Our target is BamC from Aidingimonas, a subunit of the machine that assembles beta-barrel proteins in the bacterial outer membrane. The site we are looking at combines a helix, neighbouring strands and the loops around them, and our binder is a nanobody of 121 residues. Every structure and every shift in binding here is a computer's prediction, not an observation.

The target sequence: MKGRFLIPSMLLMLAVTGCTTTPLPEQPRAQVMAVDAGAALQEAALMFADKGYVVRYADADLGRIDAERIGRPAYRVRLEVVEQGDRVLVSFSGRRGSQPIDPVSFDPLLAELQARLGRSP

The starting nanobody: QVQLQESGGGLVQAGGSLRLSCAASGRTDSIYSVGWFRQAPGKEREFVAAIKWSGGETNYADSVKGRFTISRDNAKNTVYLQMNSLKPEDTAVYYCAALVLSGKYDIRFYWGQGTQVTVSS

Structure prediction before any mutation:
């Protein structure tokens, strides 16, 4: 009957729950993909550039790209590609300033990389 | 491979302007993007601006937006950094850098040797 009067209280609850932080260790976000390692590296570099990251290191022999998103805070991402038989392990890790990035935060980058690698020319 | 040569550095008064040039030679058809980084004494090298070789899309660090402009002269394989409203905080060695996608699956990042910019008050 009067349940609509409680809507303002929900806003206060959201503010309280967002304040707790615990430092997280750096952990990779990884997924196995059935793609060529070089293709994964090139598409990742293009993806980073298209999203406003600056690539600061890239080496196809090491299977590594380091990219940084410009802004506050400094947002540094490492992508690594390791061959595993007929597949590759693609992993993201990184830091925001001095703090490790929560691995689940890389889900959008991983999903976009998968989409790029699954598209026909 | 790609070689990069910076020029145009020097001493300038605060509020003044300077234009840096980055001439690219070698396999310039393999360049994906060119950017500028800077390193002040005792600080890490930081991103300034970048331009995609194709299409001309640009990206800027927040600290230089509205003051610096990156551009490319296709005919000369040269990237420019127009620096206006210079501040003493802009004093640094400025490095040109290129992201190169050469051949199938080869990805490399190249640095120039740097040019000194000094802004006096």
């Amino acid at each position: 009957m009067k349940g609509r009067f409680l809507i303002p209280s929900m806003l206060l609850m959201l503010a309280v729950t967002g304040c707790t932080t615990t430092p997280l260790p750096e952990q990779p976000r990884a997924q196995v993909m059935a793609v060529d390692a070089g293709a994964a590296l090139q598409e990742a570099a293009l993806m980073f550039a298209d999203k406003g990251y600056v690539v600061r290191y890239a080496d196809a022999d090491l299977g590594r790209i380091d990219a940084e998103r410009i802004g506050r805070p400094a947002y540094r991402v490492r992508l690594e590609v390791v061959e595993q038989g007929d597949r590759v392990l693609v992993s993201f890790s990184g830091r925001r300033g001095s703090q490790p990035i929560d691995p689940v935060s890389f889900d959008p980058l991983l999903a976009e990389l998968q989409a790029r690698l699954g598209r026909s020319p | 491979q790609v070689q990069l040569q910076e020029s145009g550095g020097g001493l300038v008064q605060a509020g003044g302007s300077l234009r840096l040039s980055c001439a690219a030679s070698g396999r310039t058809d393999s360049i994906y993007s060119v950017g500028w980084f800077r390193q002040a004494p005792g600080k890490e090298r930081e991103f300034v601006a970048a331009i995609k070789w194709s299409g001309g899309e640009t990206n800027y660090a927040d600290s230089v937006k509205g003051r610096f402009t990156i551009s490319r002269d296709n005919a000369k394989n040269t990237v420019y950094l127009q620096m206006n409203s210079l501040k003493p905080e802009d004093t640094a060695v400025y490095y040109c850098a290129a992201l190169v996608l050469s051949g199938k699956y080869d990805i490399r990042f190249y640095w120039g040797q740097g040019t000194q910019v000094t802004v006096s008050s």

Numbering runs sequentially along each chain, with no antibody scheme, and changes are always in the binder. At the start, the binder's CDR3 loop reaches across the target's helix and its stretch from V55 to D61. Binder framework residues join in, with F47 against target V54 and I70, and E44 forming a salt bridge with target R76. This design is our first lead.

## Design 1: S33Q+E57S

After S33Q+E57S, the binder is predicted to bind tighter. Neither original residue holds a steady contact with the target. The longer Q33, in CDR1, just reaches target V55, while S57, in CDR2, remains out of contact. One faint touch explains little, and we cannot divide the credit. Both changes go into the current lead.

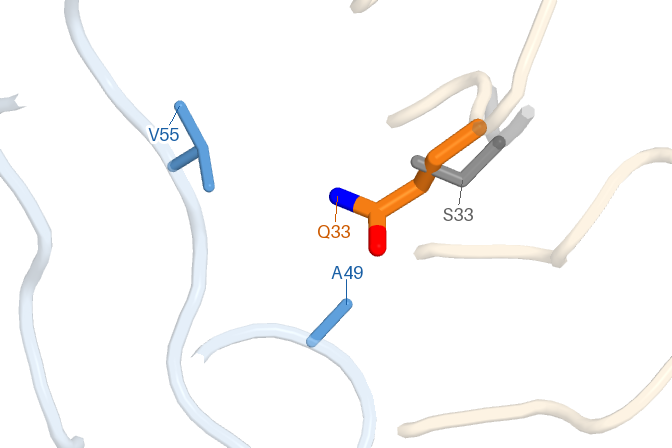
S33Q near target A49 and V55, with the old side chain in gray, the new one in orange and target residues in blue. These views use one predicted model apiece and draw its polar contacts as dashes; the description keeps to bonds found in a majority of the models.

## Design 2: Y105L

Carrying Y105L, the modelled complex appears far less stable than the current lead. In CDR3, the tyrosine rests against G38 of the target's helix. With leucine, the binder cannot be placed reliably, so we have no new contacts to interpret. We keep the tyrosine.

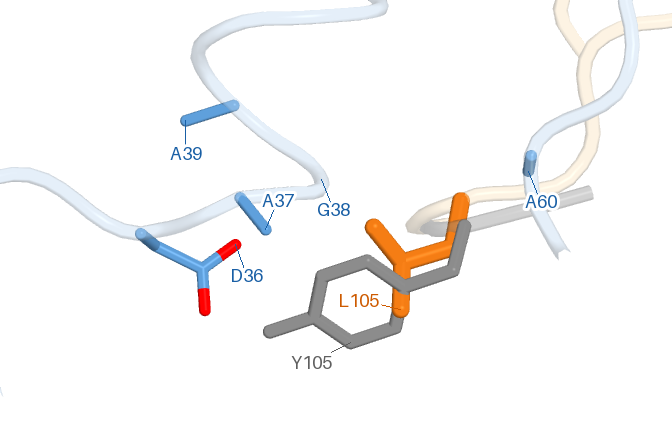
Y105L beside target D36, G38 and A39.

## Design 3: R108K

In predicted binding, the R108K variant is impaired. This CDR3 arginine forms salt bridges with target D59 and D61. Lysine keeps the positive charge, yet loses both and only grazes target A58. Arginine's longer reach and broad, forked tip are probably what let it engage both aspartates, so it stays.

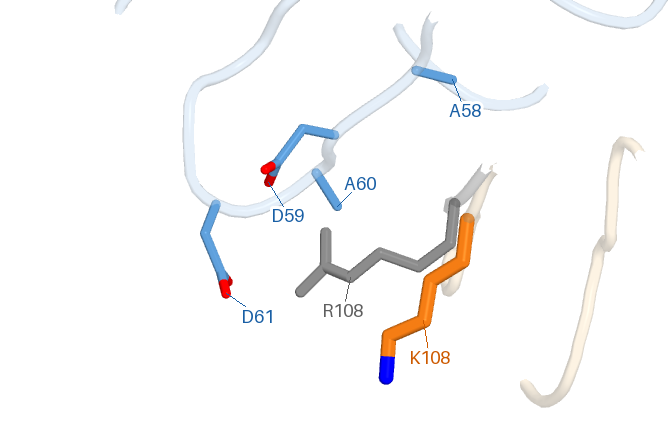
R108K with target A58, D59 and D61.

## Design 4: I107V

I107V is predicted to improve binding. The CDR3 isoleucine lies against target A58 and A60. Valine, one carbon smaller, sits against L41 and Q42 on the target's helix instead, while keeping the backbone hydrogen bond to target A60. Next door, the backbone of binder D106 gains a hydrogen bond to target Q42. The smaller side chain may let the loop settle against the helix. V107 joins the current lead.

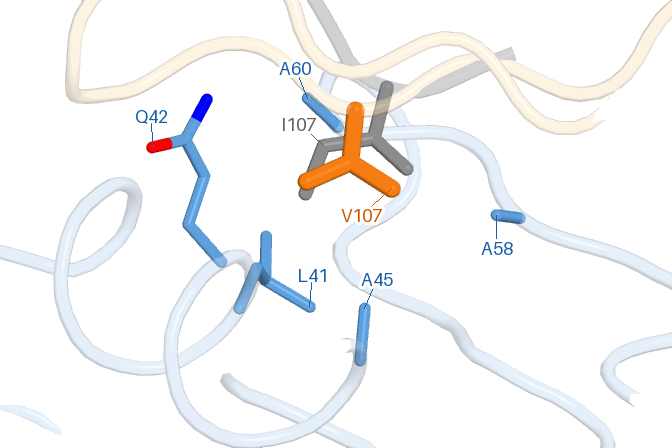
I107V among target L41, Q42, A58 and A60.

## Design 5: R108H

Against the target, R108H makes for a much worse binder in the prediction. Histidine is short and mostly uncharged, and it trades the salt bridges to target D59 and D61 for a light touch on A58. Binder D106 also loses its bond to target Q42. A new hydrogen bond from binder Y105 to target D36 evidently cannot compensate, and the lead stands.

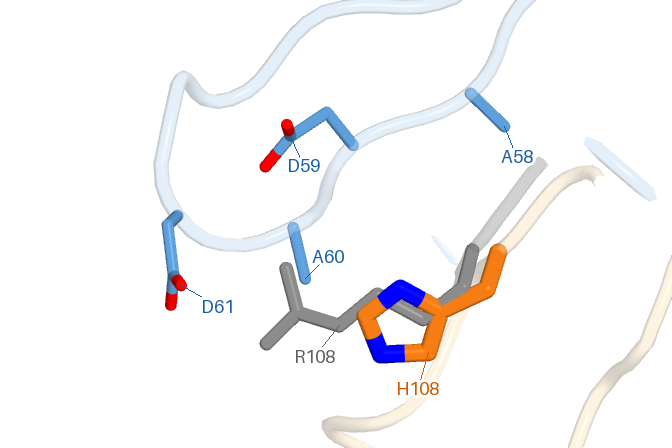
R108H with target A58, D59 and D61.

## Design 6: L99K+R108I

After L99K+R108I, the binder is expected to bind far more loosely, and no trustworthy arrangement of the complex emerges. In the lead, L99 of CDR3 leans on target V55 and R108 pairs with the two aspartates. We now have a charge at a greasy contact and a greasy group at a charged one. Either could do harm, and neither is kept.

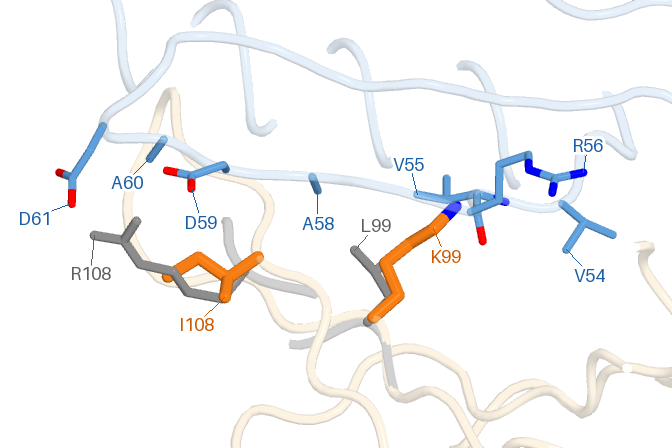
L99K+R108I laid onto the earlier design's pose, near target V55, D59 and D61.

## Design 7: F109V

Carrying F109V, the predicted complex appears far more stable than the current lead. Look at what stays the same: at this CDR3 position, valine covers target V55 through A58 just as phenylalanine does, with the same backbone hydrogen bond to A58.

The gains lie elsewhere. Binder Q33 now hydrogen-bonds to the backbone of target Y53 and meets V54, and binder L99 reaches target A45. We can infer that the bulky ring was holding its neighbours away from the surface. V109 enters the current lead.

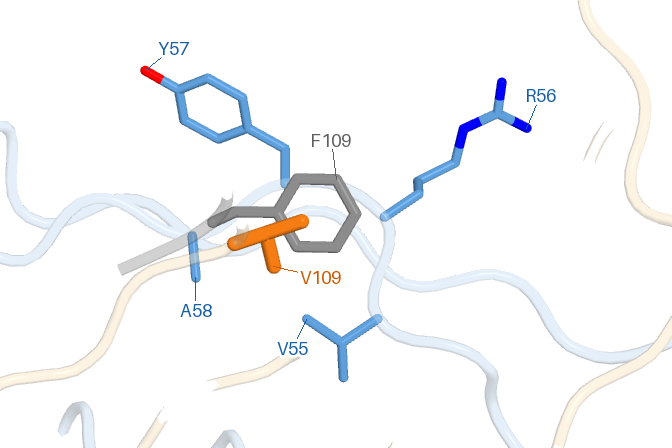
F109V along target V55, R56, Y57 and A58.

## Design 8: L101F+Y105N

As far as computed binding goes, the L101F+Y105N variant is about unchanged. At position 101 in CDR3, phenylalanine keeps leucine's contact with target L46 and exchanges Q42 for A45. At 105, tyrosine lies over target D36, G38 and A39; asparagine stays on G38, hydrogen-bonds to D36 and bonds through its backbone to Q42. Both changes may be harmless, or their effects may cancel. The lead stays as it is.

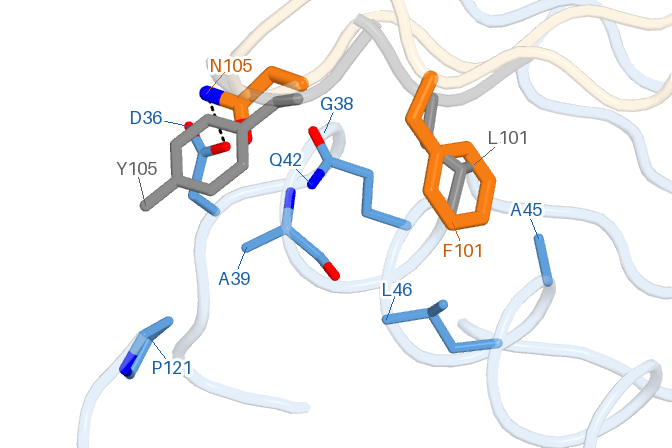
L101F+Y105N with target D36, G38, Q42, A45 and L46.

## Design 9: G103E+V107H

G103E+V107H appears to impair binding in the model. The CDR3 glycine skims target Q42, whereas glutamate finds no lasting partner. H107 keeps valine's contacts and adds a hydrogen bond to the backbone of target G38. But binder Y32 loses target A49 and its hydrogen bond to D50, and binder L101 shifts from target Q42 to A45. A local gain seems to come at a cost further along the helix, though we cannot say which change is responsible. Both are dropped.

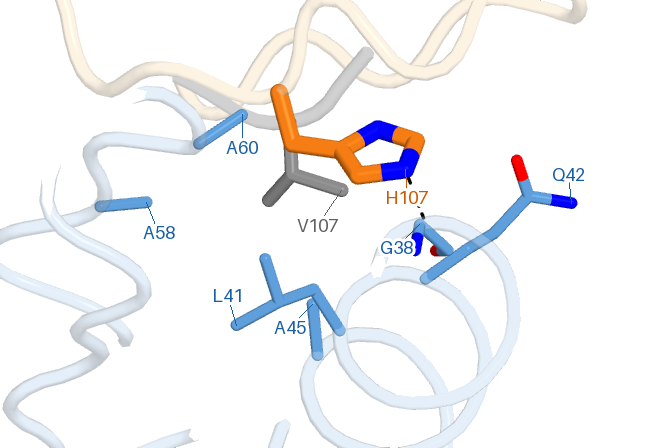
V107H near target G38, L41, Q42 and A60.

## Design 10: Y105I

Y105I makes for an essentially unchanged binder, by prediction. Isoleucine only brushes target D36, G38, Q42 and A60, but the backbone of binder S102 gains a hydrogen bond to Q42, perhaps offsetting the looser fit. So the ring is dispensable here. The contacts do not explain why leucine fared so differently, although it was tried on an earlier lead. We stay with tyrosine.

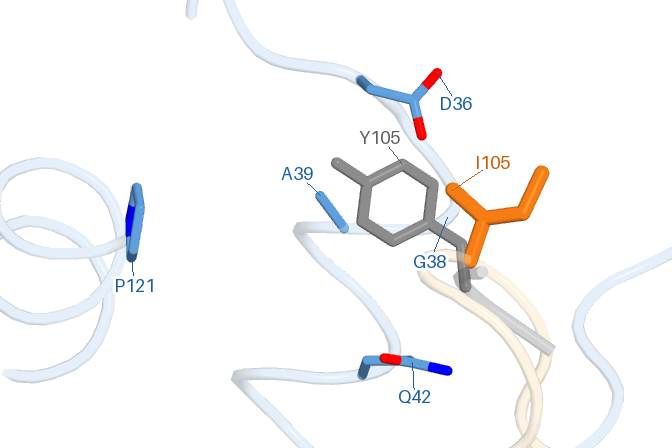
Y105I beside target D36, G38, A39 and Q42.

## Design 11: V109I

After V109I, the binder is predicted to bind far more loosely. Isoleucine still touches target V55, Y57 and A58, but loses R56 and the backbone hydrogen bond to A58. Binder W111, in the framework, also loses its contact with target R56 and its bond to that residue's backbone. A single extra carbon seems enough to pry this segment off the target strand. Valine stays.

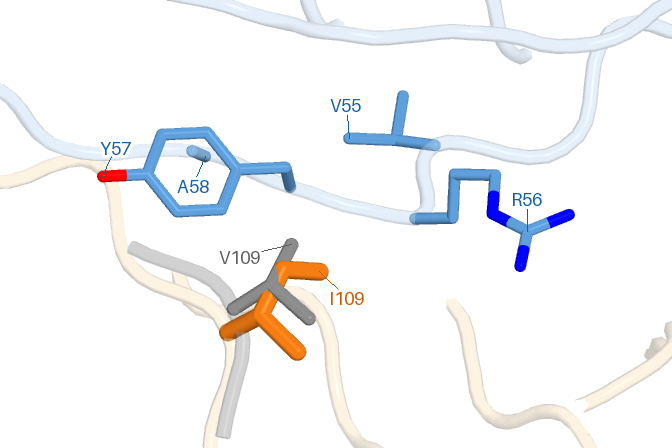
V109I along target V55, R56, Y57 and A58.

## Design 12: K52R

Carrying K52R, the computed complex appears about as stable as the current lead. The CDR2 lysine forms a salt bridge with target D50. Arginine keeps it, lies against D50 and adds a hydrogen bond to its backbone, without evident benefit. Unlike at position 108, either positive side chain seems to serve, and the lead retains lysine.

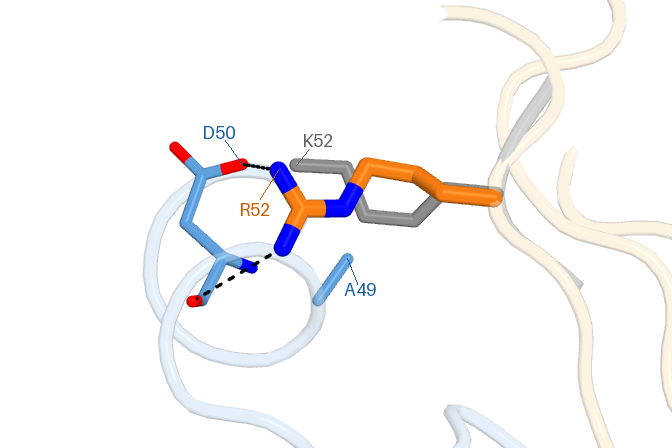
K52R next to target A49 and D50.

## Design 13: L99F+R108Q

For predicted binding, the L99F+R108Q variant is badly impaired. Phenylalanine keeps leucine's contacts with target A45 and V55 and adds A49. Neutral glutamine, however, forfeits both salt bridges and scarcely reaches target A58, and binder V109 loses its contact and backbone bond with A58. The earlier designs make the missing arginine a likely culprit, but the larger ring may contribute. Neither change is kept.

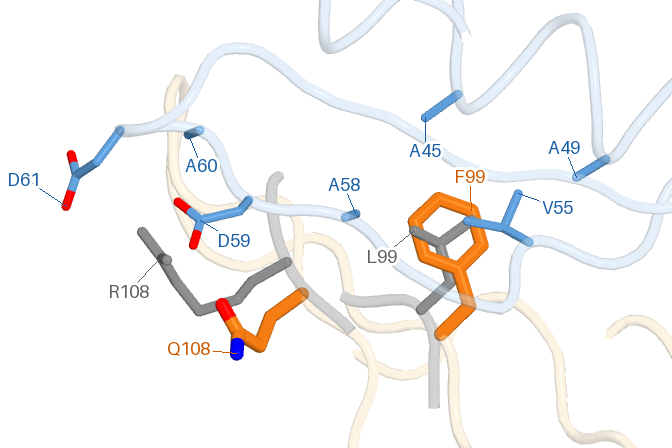
L99F+R108Q with target A45, A49, V55, D59 and D61.

## Design 14: K52R+V109I

K52R+V109I is predicted to impair binding severely. R52 holds the salt bridge to target D50 and also engages A49. This time I109 retains valine's contacts, yet binder Q33 loses target V54, binder L99 loses target A45, and binder W111 again loses its bond to target R56. Since K52R alone is neutral and V109I alone is very costly, crowding at 109 is the probable cause. The lead holds.

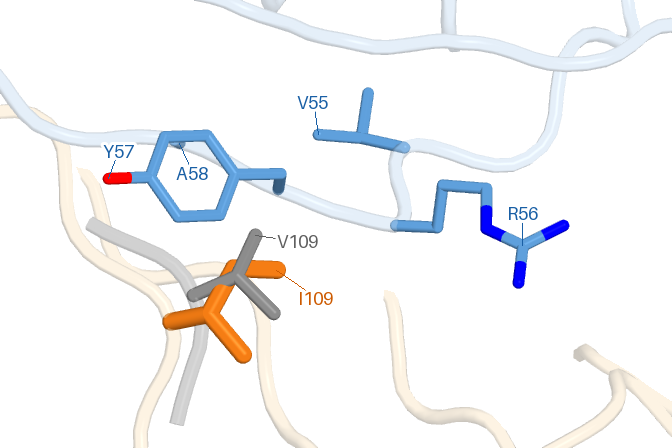
V109I, in the K52R+V109I variant, along target V55 through A58.

## Design 15: Q33L+L99F

Q33L+L99F makes for a far worse predicted binder, with no dependable placement on the target. In the lead, Q33 hydrogen-bonds to the backbone of target Y53 and V55, which a leucine side chain cannot do. Phenylalanine meanwhile adds bulk where L99 meets target A45 and V55. Either might explain the result, and we discard both.

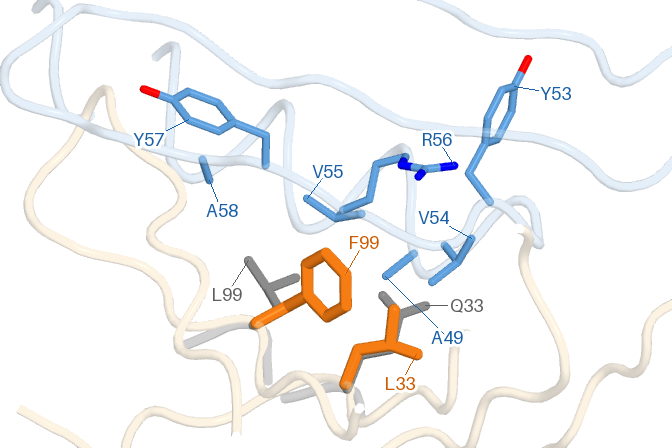
Q33L+L99F laid onto the earlier design's pose, near target A49, Y53, V54 and V55.

## Design 16: Q33N+V109Y

After Q33N+V109Y, the binder is expected to bind much more loosely, and its position on the target is too uncertain to read. Asparagine keeps glutamine's amide but may be too short to reach the backbone of target Y53 and V55. Tyrosine puts a ring back where valine fits along the target strand. That agrees with crowding at 109, without isolating it. Neither change is adopted.

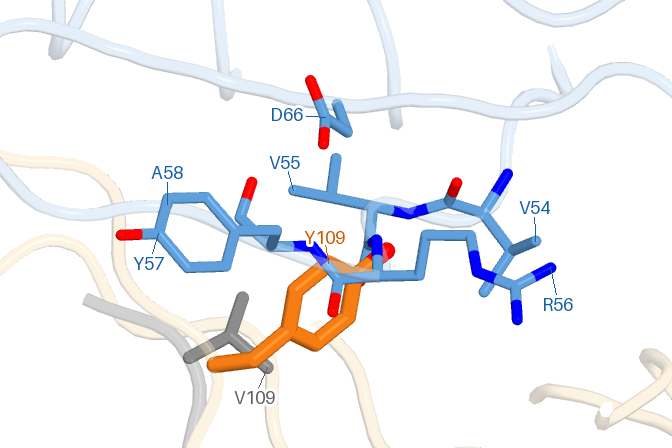
V109Y laid onto the earlier design's pose, along target V55 through A58.

## What this target wants

The best overall is design 7, carrying S33Q+E57S+I107V+F109V. It is predicted to bind far better than the start, with a confidently modelled interface.

Its sequence: QVQLQESGGGLVQAGGSLRLSCAASGRTDSIYQVGWFRQAPGKEREFVAAIKWSGGSTNYADSVKGRFTISRDNAKNTVYLQMNSLKPEDTAVYYCAALVLSGKYDVRVYWGQGTQVTVSS

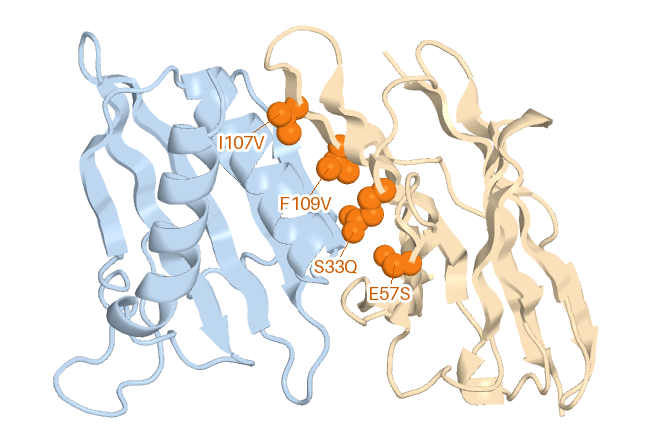
The whole final complex, with the target in pale blue, the binder in pale orange and side chains that differ from the start as orange spheres.

The predictions favor a CDR3 that lies close to the target. That means compact valines at binder positions 107 and 109, with backbone hydrogen bonds to target A60 and A58, and an arginine between them to engage target D59 and D61.

Around this core, they support keeping binder Q33 for the target strand's backbone and L99 for target A45 and V55, although neither position was changed alone. Binder position 52 accepts lysine or arginine opposite target D50, and 105 tolerates some variety. Binder Y32 against the helix, and framework residues F37, E44, R45, F47 and W111 along the strands and loops, complete the interface but were never varied.

What the predictions warn against is replacing R108, even with lysine, going larger than valine at 109, and putting leucine at 105. And when a side chain gains a contact, check what happens to its neighbours, because here the fit of the whole surface seems to matter more.